# Substitutions in a minibinder against a Microbacteriaceae monooxygenase

The binder covered a largely acidic surface of the antibiotic biosynthesis monooxygenase from Microbacteriaceae, made up of helices and loops with an exposed isoleucine and proline, and reached the neighbouring strands. All structures and outcomes described here were computed, and none was measured in an assay.

Target sequence: MDKNEPVVVTAAFRPLPGHREQVMDALRTAIPRVHEEPGCELYAIVAASDDDILMLEKWTRVADLDIHSEGEAVADLKQAIEGHLREPIDVAWYSPIPLGQAAKGQL

Starting binder sequence: MSEKEKILKKIYRALARAYLRLYRALRKLEKKYPGEESEKIEKKMKKTLKIIDEALEILSDNLPAMRGA

Structure prediction before any mutation:
């Protein structure tokens, strides 16, 4: 990916049975910190099936995502969730394809 | 990762964290003290952020993709 292009990210957090609240607590701490990082256009969670939590992210540039990946906020998040997931965070990234009305067809 | 890539990644991490800390501090300065007296500091610090961003780009061209959660 070009470092100057926008990028969308999904990150799935899959807590161990009984550990969802520990994962939620870590996310509650991380989210406001990440919102202050350059290029963060979206960093928000939804409840997935069962106890899983899906993070949806939008970054202005791939470079902003790369900087975030080495930052203290995400390092602290990873440390706080250590031992609370049944598998590693499942991260995927996508190039947005804006279509139609900006409010409805642009991520 | 090669030994060179490990060294470059350590440099990248240090600069990325400095960039993030400077960015956050500069936003606080602009928000809390809008006006001409901070303008010279803000202009110089924005130039400094741009230099760090350019250095991060050069470093990242020599490193594997680093995307996080």
């Amino acid at each position: 990916m070009d470092k100057n292009e926008p990028v969308v990210v999904t990150a799935a957090f899959r807590p161990l049975p009984g550990h969802r609240e520990q994962v939620m607590d870590a996310l509650r701490t991380a989210i406001p910190r990440v919102h202050e990082e350059p290029g963060c256009e979206l960093y928000a969670i939804v409840a997935a099936s069962d106890d899983d939590i899906l993070m949806l992210e939008k970054w202005t540039r791939v470079a902003d995502l790369d900087i975030h990946s080495e930052g203290e906020a995400v390092a602290d998040l990873k440390q706080a969730i250590e031992g609370h997931l049944r598998e590693p965070i499942d991260v995927a990234w996508y190039s947005p394809i804006p279509l139609g009305q900006a409010a409805k067809g642009q991520l | 990762m090669s030994e060179k890539e490990k060294i470059l990644k350590k440099i990248y991490r240090a600069l990325a964290r400095a960039y993030l800390r400077l960015y956050r501090a500069l936003r606080k300065l602009e928000k809390k003290y809008p006006g001409e007296e901070s303008e010279k500091i803000e202009k110089k610090m924005k130039k400094t952020l741009k230099i760090i961003d350019e250095a991060l780009e050069i470093l990242s061209d020599n490193l594997p993709a680093m995307r996080g959660a």

The 69-residue binder had two helices and a C-terminal loop. Helix 1 lay across target Pro38, Ile67, Glu70 and Glu72, helix 2 touched target Arg61 and Ile67, and the loop ran past target Asp66 toward the strands. Each mutant was built on, and compared with, the best design so far.

Mutant 1. The first mutant was R13Y/R17S/Y19V. It hurt predicted binding severely, and the binder could no longer be placed reliably. On helix 1, Arg13 had formed a salt bridge with target Glu70, Arg17 had hydrogen-bonded to that residue's backbone, and Tyr19 had rested on target Pro38 and Ile67. Removing two positive charges and an aromatic ring together probably left too little to hold this acidic surface.

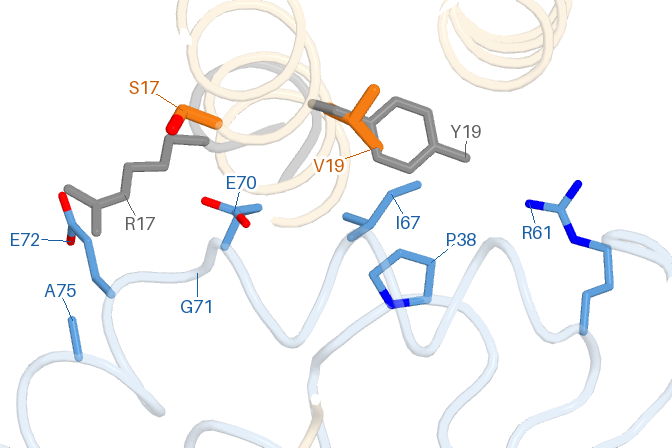
R17S and Y19V near target Pro38, Ile67, Glu70 and Glu72, with old side chains gray, new ones orange and target residues blue. Only one of the repeated predictions is pictured each time, with dashes for its possible hydrogen bonds; the text goes by what most predictions agree on, which may be fewer bonds.

Mutant 2. M66F/A69V merited attention because it improved predicted binding. In the loop, Phe66 lay against target Asp66 and Glu70 as methionine had, although a backbone hydrogen bond to target Ser69 was lost. Val69 kept alanine's backbone bonds to target Tyr43 and His68 and its contact with Ile89, and also reached target Val74 and Lys78. Added nonpolar surface at either position may have outweighed the losses, which included binder Arg67's contact with target Trp93. Both substitutions were carried forward.

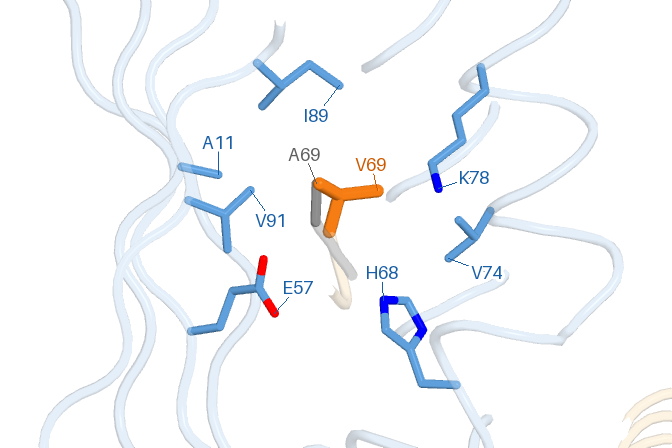
A69V among target His68, Val74, Lys78 and Ile89.

Mutant 3. The net result of Y12F/L20I/S60K was essentially unaffected predicted binding. Phe12 still touched target Asp66 and Glu70 but lacked the hydroxyl that had bonded to the target Ile67 backbone. Ile20 kept target Glu37 and Ile67 while losing Pro38. On helix 2, Lys60 made a new salt bridge with target Asp66. Gains and losses may have cancelled, and the mutant was not retained.

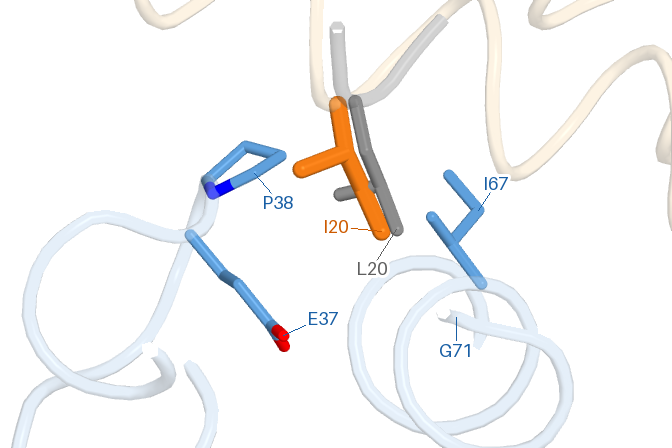
L20I beside target Glu37, Pro38 and Ile67.

Mutant 4. Once L20I/E57S/A65P was introduced, the modelled interaction strengthened. Ile20 again gave up target Pro38, while binder Tyr23 gained target Glu37 and binder Arg24 gained target Glu36. Ser57 on helix 2 and Pro65 in the loop made no lasting contacts, whereas Glu57 had grazed target Lys3 and Asn4, and Ala65 had touched target Trp93. The helix 1 gains had also appeared in mutant 3, so contacts alone did not explain the improvement, though proline may have stiffened the loop. This became the best design so far.

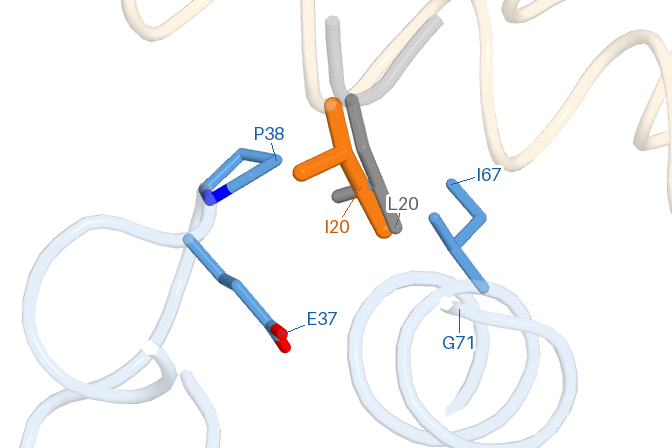
L20I with target Glu37, Pro38, Ile67 and Gly71.

Mutant 5. Relative to the best design so far, R13V/F66R made the predicted interaction weaker. Val13 still touched target Glu70 but could not form its salt bridge, and Arg66 met the same target Asp66 and Glu70 as phenylalanine had. Binder Lys9 and Tyr12 also lost packing against this acidic pair. New polar contacts from helix 2 to target Lys3 apparently did not compensate.

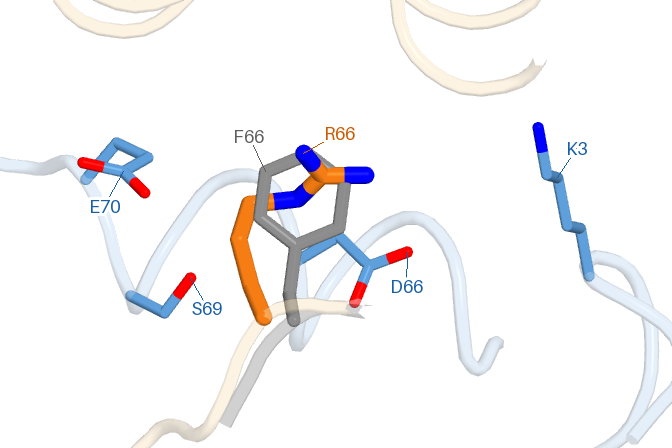
F66R near target Asp66, Ser69 and Glu70.

Mutant 6. Next came R17S/Y19E, which greatly reduced predicted binding. Ser17 lost arginine's hydrogen bond to the target Glu70 backbone and its packing on target Gly71 and Glu72. Glu19 only brushed target Pro38 and Ile67. Serine was presumably too short, and a carboxylate poorly suited to a nonpolar patch surrounded by acids.

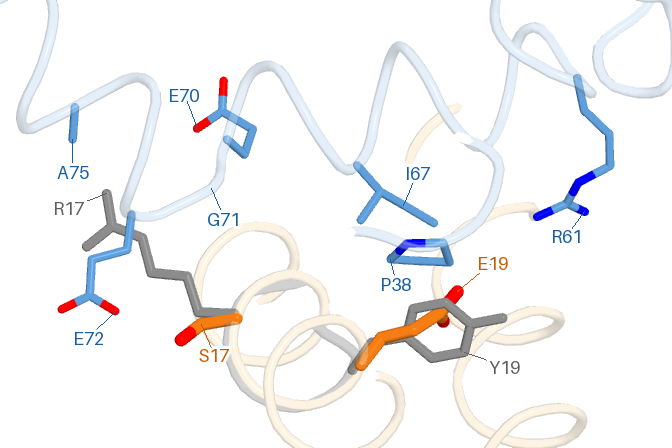
R17S and Y19E facing target Pro38, Ile67, Glu70 and Glu72.

Mutant 7. Y19F/R21K was of interest because it did not appreciably move predicted binding. Phe19 covered target Pro38 and Ile67 as tyrosine had, and Lys21, also on helix 1, preserved the salt bridge to target Glu72. The ring at position 19 therefore seemed to matter more than its hydroxyl. The mutant was not kept.

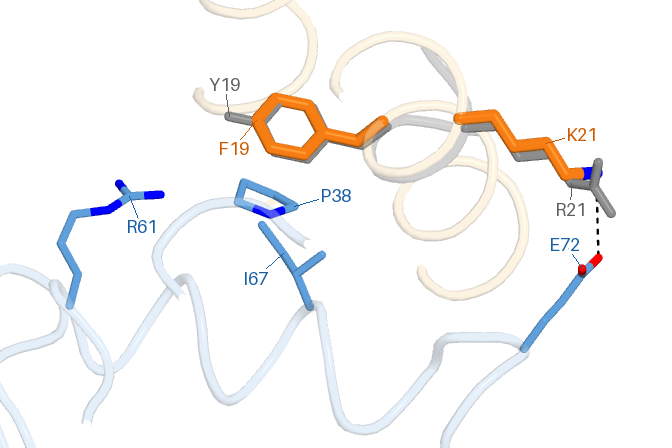
Y19F and R21K with target Pro38, Ile67 and Glu72.

Mutant 8. For K4M/K32E/K44A, the outcome was about the same predicted binding. None of these helical positions held a contact with the target before or after. The loss of three lysines was tolerated, suggesting that the placement of positive charge mattered more than its total. The best design so far stood.

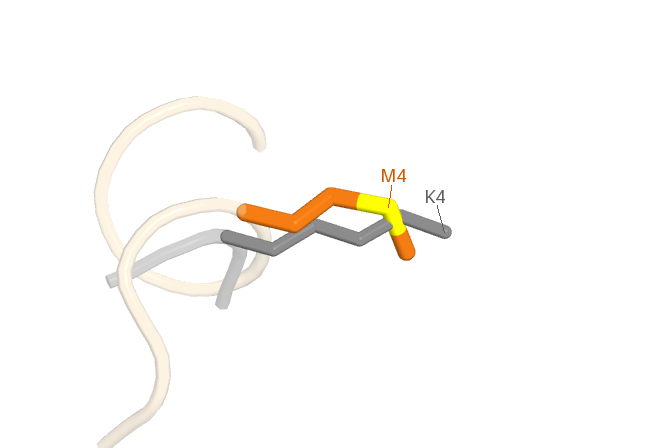
K4M, with no target residue close enough to be drawn.

Mutant 9. With I20R/D53V/F66K in place, the predicted interaction weakened sharply, and no dependable bound arrangement emerged. Ile20 had packed against target Glu37 and Ile67, Asp53 on helix 2 had paired with target Arg61, and Phe66 had covered target Asp66 and Glu70. Two hydrophobic side chains became charged and a salt bridge partner disappeared, so the cost could not be assigned to one substitution.

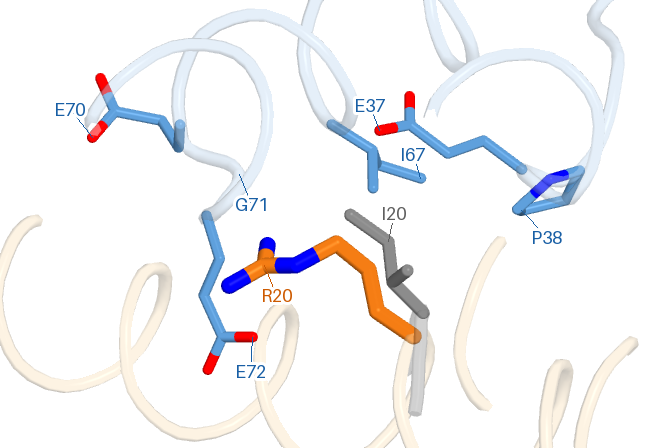
I20R near target Glu37, Pro38 and Ile67.

Mutant 10. Compared with the best design so far, Y23I/F66Y/V69T made the modelled interaction weaker. Ile23 on helix 1 kept target Pro38 but lost Glu37, and Tyr66 exchanged target Glu70 for Ser69. Thr69 lost the backbone bond to target Tyr43 and the packing on Ile89, making only glancing contact with target Lys78 and Val91. Reduced coverage by helix 1 and a displaced loop may both have contributed.

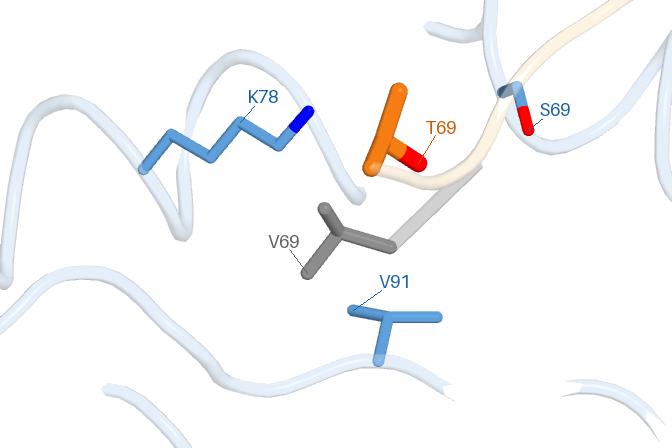
V69T near target Ser69, Lys78 and Val91, with the old binder laid onto the new pose.

Mutant 11. The next combination was K44A/A55V/V69G. It did not noticeably change predicted binding. Positions 44 and 55 on helix 2 stayed clear of the target. Gly69 lost valine's hold on target Tyr43 and Ile89 and merely skimmed the strands and nearby helix. The terminal valine thus appeared dispensable, which pointed toward positions 23 and 66 as the likelier causes in mutant 10. The substitutions were not adopted.

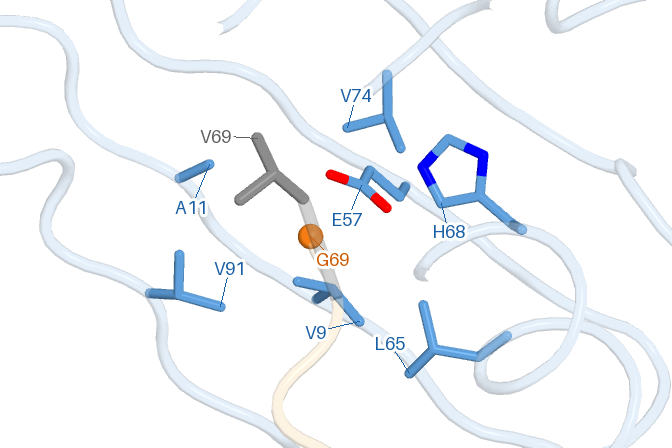
V69G near target Val9, Glu57, Leu65, His68 and Val91.

Mutant 12. R27K/E39A was informative in that it left predicted binding about level. Arg27 on helix 1, which had formed a salt bridge with target Glu36 in the starting design, was by now only marginally in contact, and Lys27 made no persistent contact. Position 39 on helix 2 was away from the target in both forms. Little was evidently at stake, and neither substitution was kept.

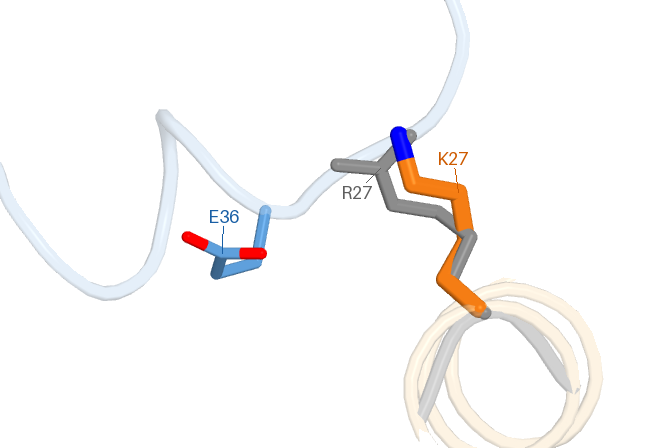
R27K near target Glu36.

Mutant 13. The overall effect of K9R/I20V/Y23F was poorer predicted binding. Arg9 on helix 1 kept the salt bridge to target Glu70 but not lysine's packing against it, while Phe23 preserved tyrosine's contacts with target Glu37 and Pro38. The shorter Val20 scarcely reached target Glu37 and Ile67, making lost packing there a plausible, though not isolated, cause.

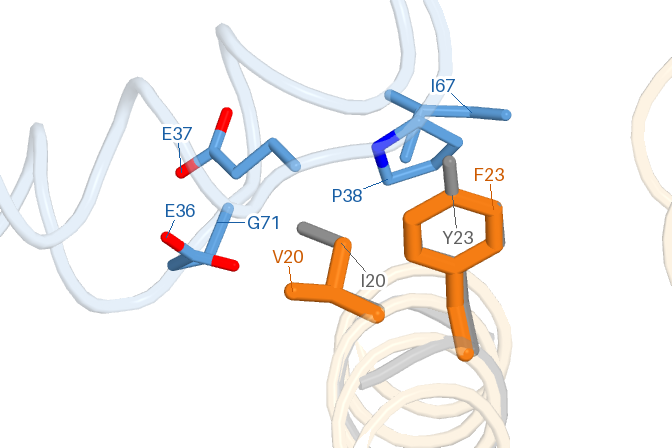
Y23F and I20V beside target Glu37, Pro38 and Ile67.

Mutant 14. After K9P/R17N/Y19F was introduced, the computed interaction weakened. Pro9 lost contact with target Glu70 and may have distorted helix 1, as binder Tyr12 also lost its bond to the target Ile67 backbone. Asn17 hydrogen-bonded to the backbone of target Glu70 and Glu72 but lacked arginine's charge and packing. Phe19 kept its contacts and had been tolerated in mutant 7, so the other two substitutions were more probably responsible.

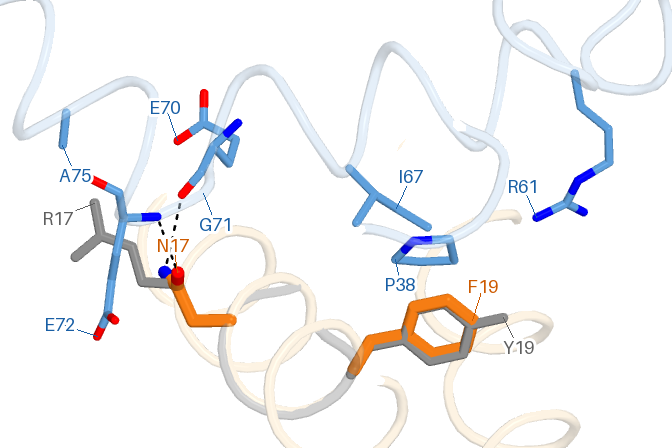
R17N and Y19F with target Pro38, Ile67, Glu70 and Glu72.

Mutant 15. Against the best design so far, Y23V/R24H/F66N gave a weaker predicted interaction. Val23 retained target Pro38 but not Glu37, while His24 touched target Glu36 as arginine had. Asn66 replaced the ring's packing on target Asp66 and Glu70 with a hydrogen bond to the glutamate. As in mutant 10, positions 23 and 66 changed together, so their contributions could not be separated.

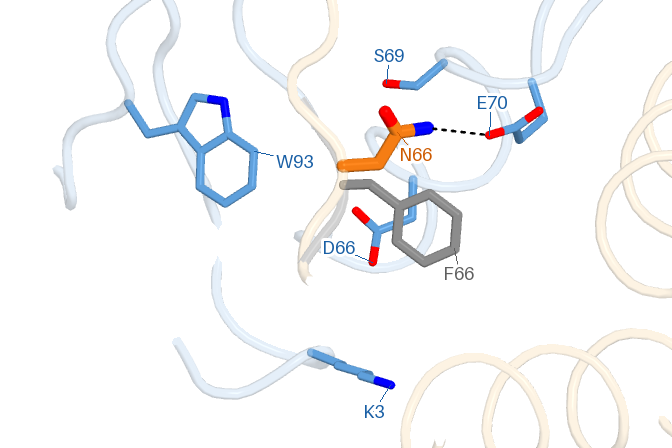
F66N near target Asp66, Ser69 and Glu70.

Mutant 16. A16V/R21K was then examined. It lowered predicted binding. Val16 on helix 1 added target Glu70 to alanine's contact with target Ile67, but binder Tyr12 lost its contact with target Asp66 and its bond to the Ile67 backbone, and binder Arg13 lost packing on target Glu70. Lys21 was left at the fringe of target Glu72. Because lysine had kept that salt bridge in mutant 7, the bulkier valine may have pushed the helix away.

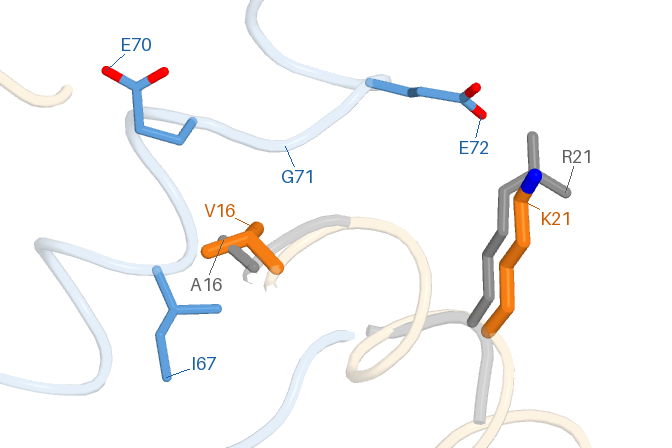
A16V and R21K facing target Ile67, Glu70 and Glu72.

The best design overall was mutant 4, which carried L20I/E57S/A65P/M66F/A69V. It was predicted to bind better than the starting design, and its interface was modelled with confidence.

Final binder sequence: MSEKEKILKKIYRALARAYIRLYRALRKLEKKYPGEESEKIEKKMKKTLKIIDEALSILSDNLPPFRGV

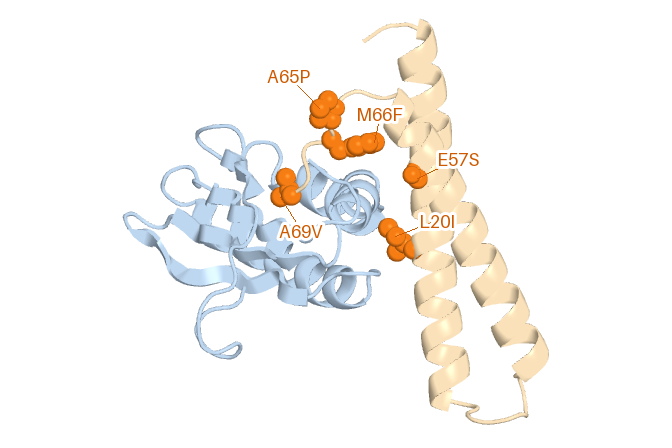
The final complex, with the target pale blue, the binder pale orange and side chains that differ from the start as orange spheres.

Taken together, the predictions favored a helix that covered target Pro38 and Ile67 with nonpolar groups and met the surrounding acids with long, positive side chains. On the binder, this meant a small residue at position 16, aromatic rings at 19 and 23, and isoleucine or leucine at 20. Binder Lys9, Arg13 and Arg17 engaged target Glu70, and a basic residue at 21 paired with target Glu72. Binder Asp53 opposite target Arg61 and Phe66 over target Asp66 and Glu70 completed the favored arrangement, while position 69 and the noncontacting helical positions tested were more permissive.

The predictions disfavored mutants that removed the basic residues around target Glu70, put proline at binder position 9, enlarged 16, shrank or charged 19 or 20, or replaced the ring at 23 or the phenylalanine at 66. Since every mutant combined substitutions, these preferences for individual positions remained inferences.